User: The target is an HTH tetR-type domain-containing protein from Bacillales, possibly just one domain of it: MCPRTKEQNELIRIQRREQILDAAAHAYFRTGGSFDIRDIAREAKLGYGTVYHYYPNRHLLIEDVLDSGFERCEQALAEWAHANGGRSDDKQLLTYCKALLRLWQSDARAYLVYKMAAEHYAGLPEKDRHLAKRRFMERLYVPLQSIARRKDDSVEYMLVVLVGCSGLRYYTGASGLDVDRIAQLAMQAITKES

The starting binder is a 117-residue nanobody: QVQLAESGGGLVQPGGSLRLSCSASGGTSPIAFVGWYRQAPGKQRELVASILLTERNPTNYADSVKGRFTISRDNVEKRVYLEMNNLKPEDTAVYYCNAINPDGSYWGQGTQVTVSS

Where do they meet?

Advisor: The site spans two helical stretches of the target, E74 to H82 and E138 to I147, with loop residues G85, G86, R149 and K151. The nanobody uses all three CDRs and some framework. Numbering is sequential along each chain, not an antibody scheme. Every structure and outcome here is computed, not measured.

User: State whether the binder mutation R56K is favourable or unfavourable for binding.

Advisor: Strongly unfavourable, by prediction. R56, in CDR2, forms a salt bridge with target E71 and lies against E74, near the like-charged R139. With lysine, no reliable binding arrangement emerges, so positive charge alone seems insufficient. The starting sequence remains the working design.

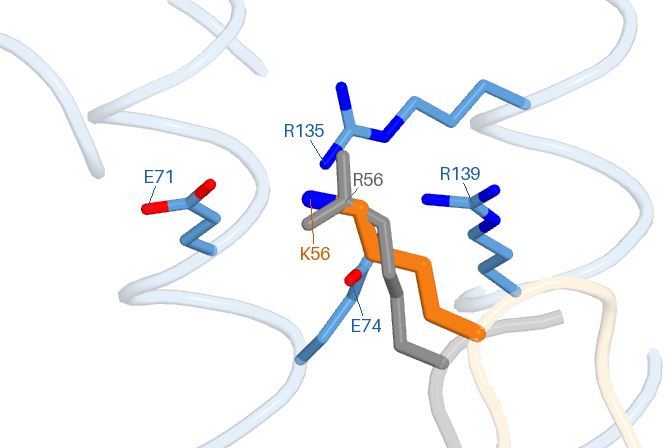
R56K near target E71, E74 and R139, with the old side chain gray, the new one orange and target residues blue. Throughout, dashed lines are the polar contacts of just the one model drawn; the text counts only contacts that most of the models share.

User: Is the S50G variant expected to keep, gain or lose binding?

Advisor: Likely to lose a great deal. CDR2's S50 touches target H82 and hydrogen-bonds to it. Glycine has no hydroxyl to offer, which may be why the complex becomes uncertain.

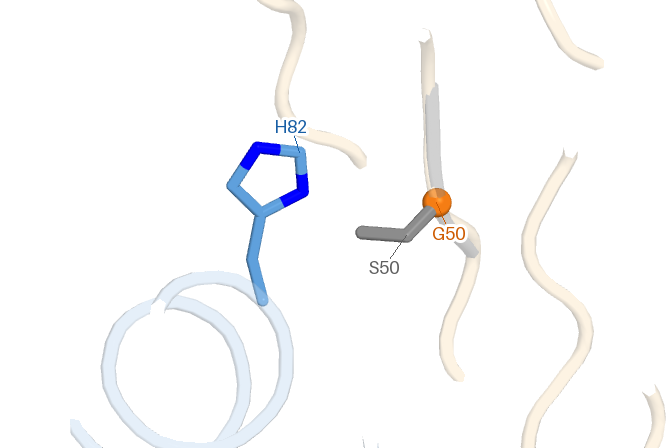
S50G laid onto the earlier pose, beside target H82.

User: Does I100V render the binder less effective?

Advisor: No, it is predicted to be more effective. Both side chains at this CDR3 position rest against target G86, and binder F33 gains contact with target H82. The smaller valine may let the surfaces settle together. I100V enters the working design.

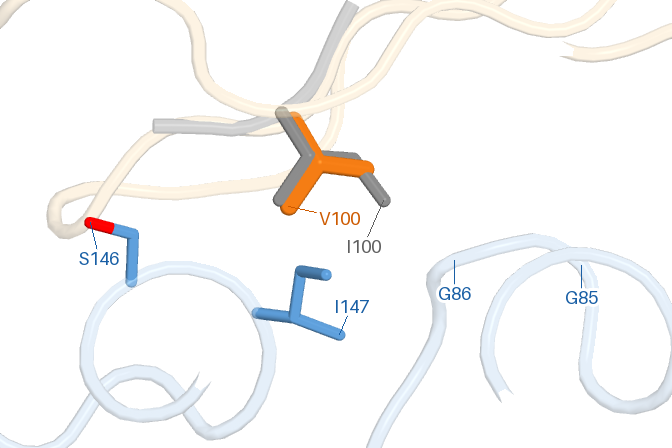
I100V with target G85, G86, S146 and I147.

User: With V100 in place, is R56K favourable or unfavourable?

Advisor: Again the prediction is strongly unfavourable. Here R56 lies against target E74 and R139, without a steady E71 salt bridge, yet lysine still yields no dependable complex. That salt bridge is probably not the main reason arginine suits this spot.

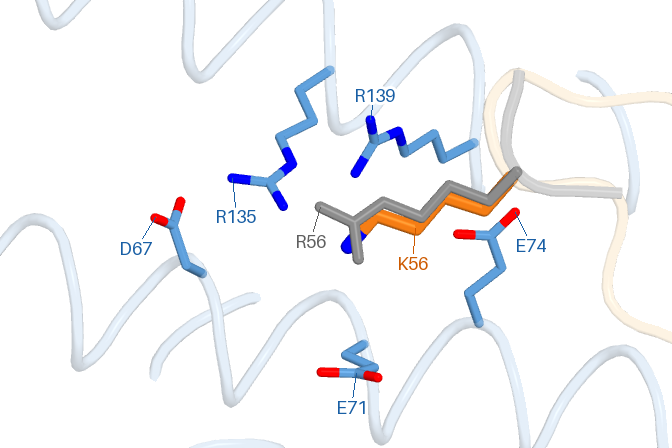
R56K laid onto the earlier pose, near target E71, E74 and R139.

User: Should N57P keep, gain or lose binding?

Advisor: Likely to keep it, at about the same level. Neither asparagine nor proline at this CDR2 position makes a lasting target contact, and the loop apparently tolerates proline's rigidity. The working design retains N57.

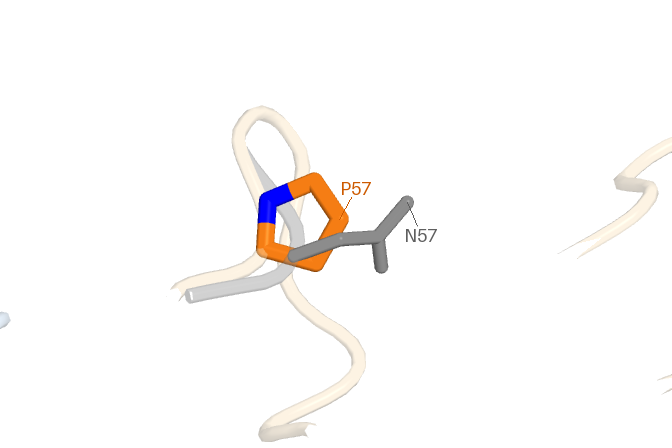
N57P, with no target residue close enough to be drawn.

User: Does N101S make the binder less effective?

Advisor: Yes, it is predicted to be less effective. In CDR3, asparagine and serine alike only graze target S146 and R149, so the contacts don't explain the decline.

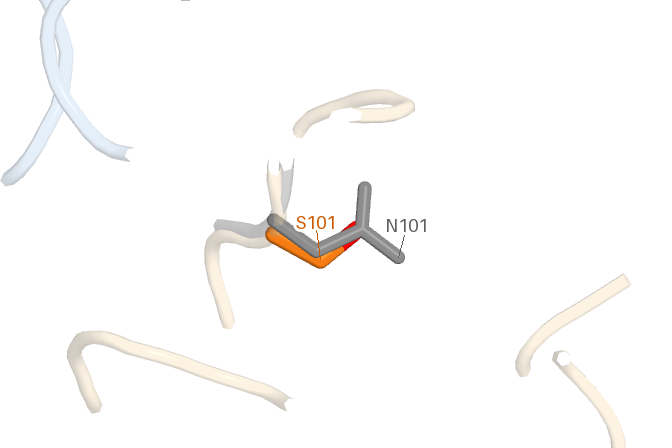
N101S, with no target residue near enough to be drawn.

User: How does R56E rate, favourable or unfavourable?

Advisor: Strongly unfavourable in the prediction, with no trustworthy placement of the binder. Glutamate would remove the like-charge pairing with target R139, but it brings negative charge near E71 and E74 and gives up arginine's long contact surface. Either could contribute.

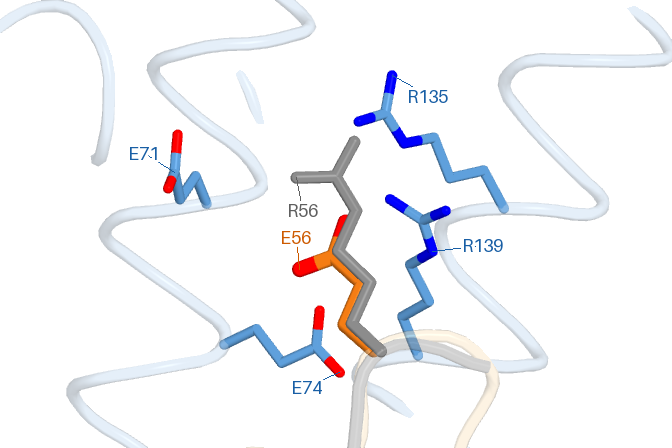
R56E laid onto the earlier pose, among target E71, E74, R135 and R139.

User: What is expected of F33L: binding kept, gained or lost?

Advisor: Likely lost, by a wide margin. In the working design, CDR1's F33 covers target A81, H82, G85, G86 and I147. Leucine leaves the complex unresolved. It is also hydrophobic, but probably cannot match a flat aromatic ring across this patch of small residues and exposed backbone.

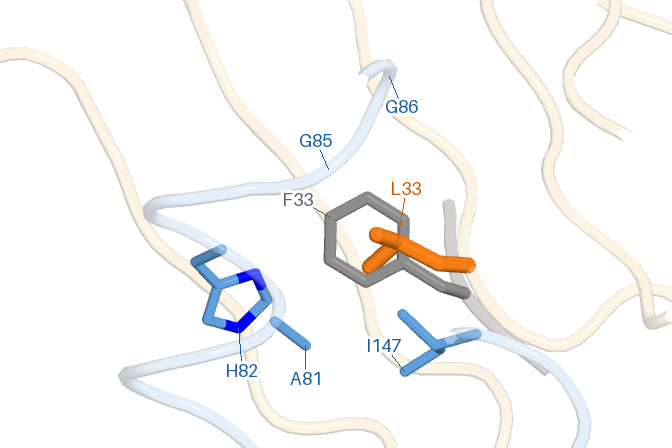
F33L with target A81, H82, G85, G86 and I147.

User: Is the binder less effective with R56Q?

Advisor: Yes, predicted to be far less effective, with no convincing complex. Neutral glutamine avoids repulsion from target R139 and can still hydrogen-bond, but it is shorter than arginine and may not span E74 and R139.

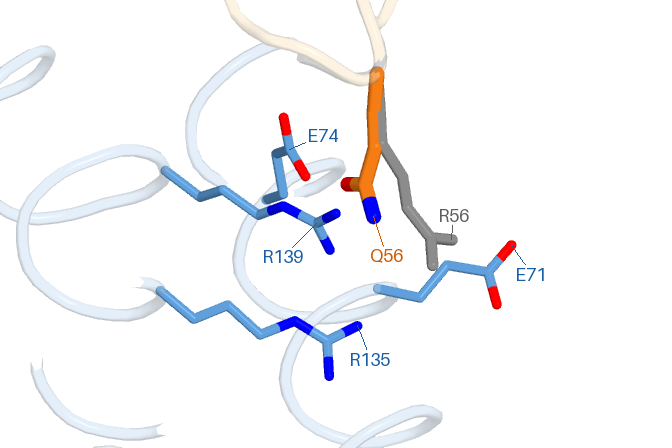
R56Q laid onto the earlier pose, near target E74 and R139.

User: State whether L52S is favourable or unfavourable.

Advisor: Unfavourable, as modelled. CDR2's L52 nestles against target L77 and A78. With serine, the binder adopts a different pose, in which residue 52 merely brushes target R13. This suggests that the hydrophobic contact helps hold the nanobody at its site.

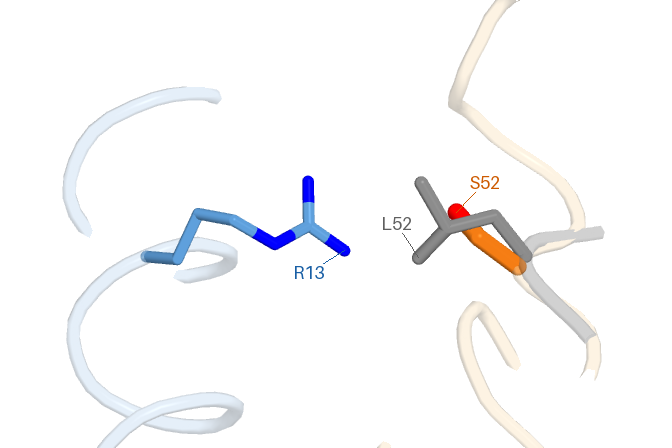
L52S near target R13, with the old binder laid onto the new pose.

User: Would R56N keep, gain or lose binding?

Advisor: Likely to lose it heavily. Arginine's contacts with target E74 and R139 give way to an uncertain complex. Asparagine is shorter even than glutamine, so the result fits a need for reach and surface area.

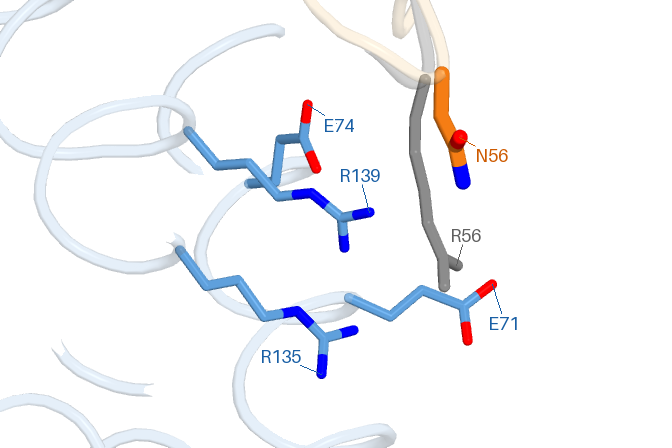
R56N laid onto the earlier pose, near target E74 and R139.

User: Does P102L leave the binder less effective?

Advisor: Yes, much less effective by prediction. P102, in CDR3, sits against target S146, and the leucine variant finds no reliable pose. A larger hydrophobic side chain may fit poorly against this polar end of the helix.

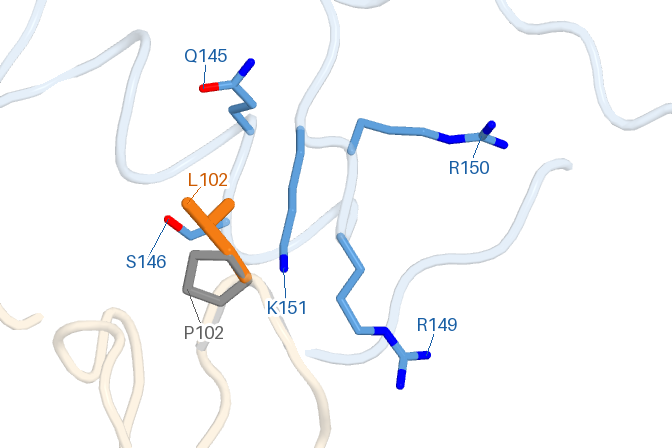
P102L laid onto the earlier pose, near target Q145, S146, R149 and K151.

User: Is A32E favourable or unfavourable?

Advisor: The prediction is strongly unfavourable. CDR1's A32 only skims target P143 and S146, yet glutamate leaves no credible complex. A lightly touching residue can still occupy a tight space, and this one may lack room for a longer, charged group.

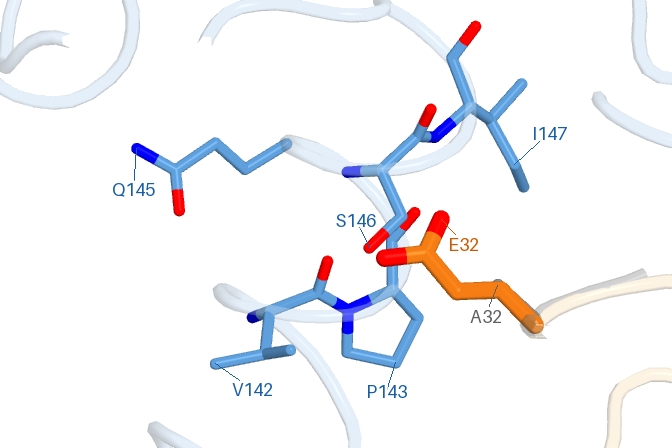
A32E laid onto the earlier pose, near target P143, S146 and I147.

User: Is R56Y expected to keep, gain or lose binding?

Advisor: Likely to lose some, though less than with the other replacements here. Tyrosine keeps contact with target E74, touches E71 and hydrogen-bonds to R135. It gives up the R139 contact, and binder F33 loses target I147. Its ring may partly stand in for arginine's flat guanidinium group, but the working design keeps R56.

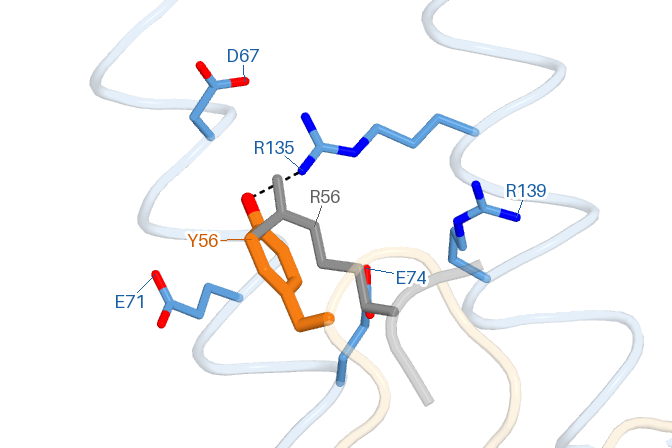
R56Y with target E71, E74, R135 and R139.

User: Does S50L reduce the binder's effectiveness?

Advisor: Yes, sharply, according to the prediction, and the binder's placement becomes uncertain. Leucine cannot make serine's hydrogen bond to target H82 and may crowd it. Since glycine also fares badly, the position seems to need a small side chain with a hydroxyl.

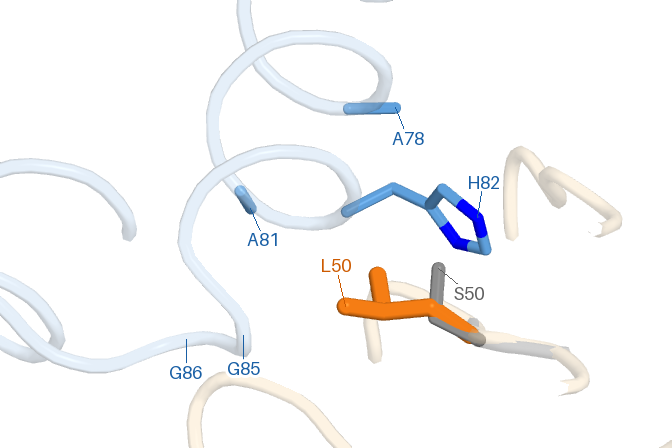
S50L laid onto the earlier pose, near target A78, A81 and H82.

User: Would P58F be favourable or unfavourable?

Advisor: Strongly unfavourable, as computed. CDR2's P58 rests on target A78, whereas phenylalanine gives no dependable arrangement. The large ring may not fit against the helix, or the loop may rely on proline for its shape.

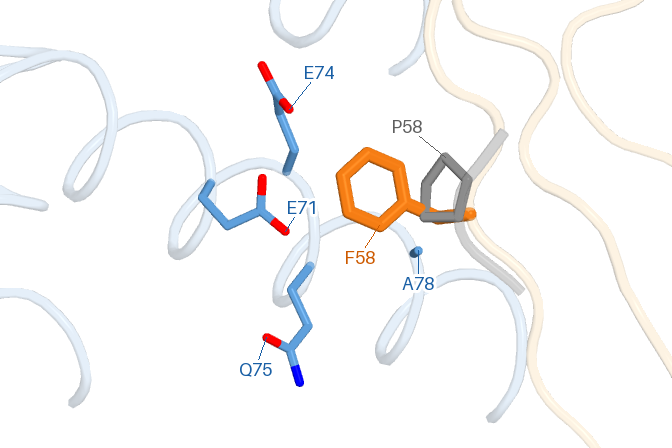
P58F with target E71, E74, Q75 and A78.

User: Should P102S keep, gain or lose binding?

Advisor: Likely to gain. Serine preserves proline's contact with target S146, while binder Y37 loses its hydrogen bond to the backbone of target G85. The contacts don't explain the gain, though alongside P102L it suggests that a small side chain suits this polar spot. P102S joins the working design.

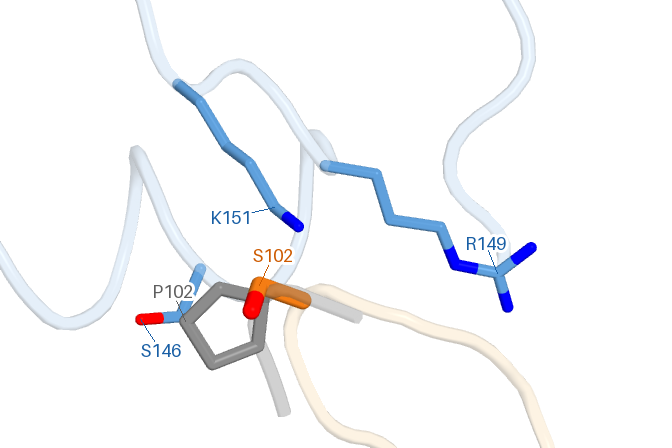
P102S with target S146, R149 and K151.

User: Which design comes out best overall?

Advisor: The I100V/P102S variant, which has a confidently modelled interface and is predicted to bind far better than the start: QVQLAESGGGLVQPGGSLRLSCSASGGTSPIAFVGWYRQAPGKQRELVASILLTERNPTNYADSVKGRFTISRDNVEKRVYLEMNNLKPEDTAVYYCNAVNSDGSYWGQGTQVTVSS

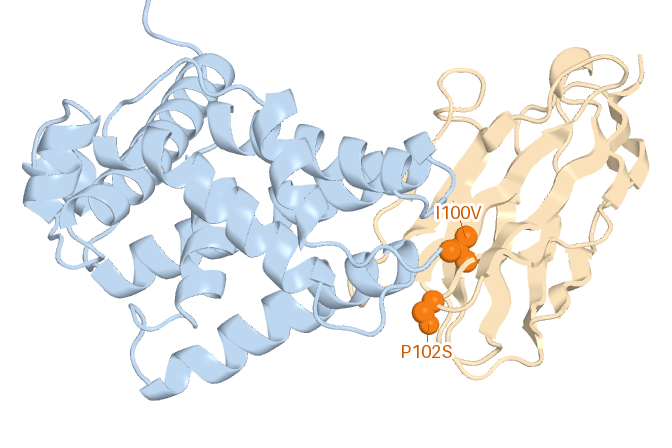
The final complex, with the target pale blue, the binder pale orange and the side chains that differ from the start as orange spheres.

User: What does this target want from a binder?

Advisor: The predictions favour an aromatic ring at binder position 33, over target A81, H82, G85 and G86, and a serine at 50, hydrogen-bonded to H82. Along the same helix they favour hydrophobic L52 against target L77 and A78, compact P58 against A78, and arginine at 56 across E74 and R139, despite the like charge. In CDR3 they prefer valine at 100 against target G86, asparagine at 101, and serine at 102 against target S146.

Other contacts appear in the final model but are untested by mutation. Framework L47 touches target H82, framework N60 hydrogen-bonds to target Q75 and the A78 backbone, and CDR3's D103 forms a salt bridge with target K151.

The predictions argue against bulkier residues at binder positions 32, 50, 58 and 102, against removing the ring at 33, the hydroxyl at 50 or the hydrophobic side chain at 52, and against replacing R56, even with lysine. They favour preserving the CDR1 and CDR2 contacts and making small reductions in side-chain size at 100 and 102.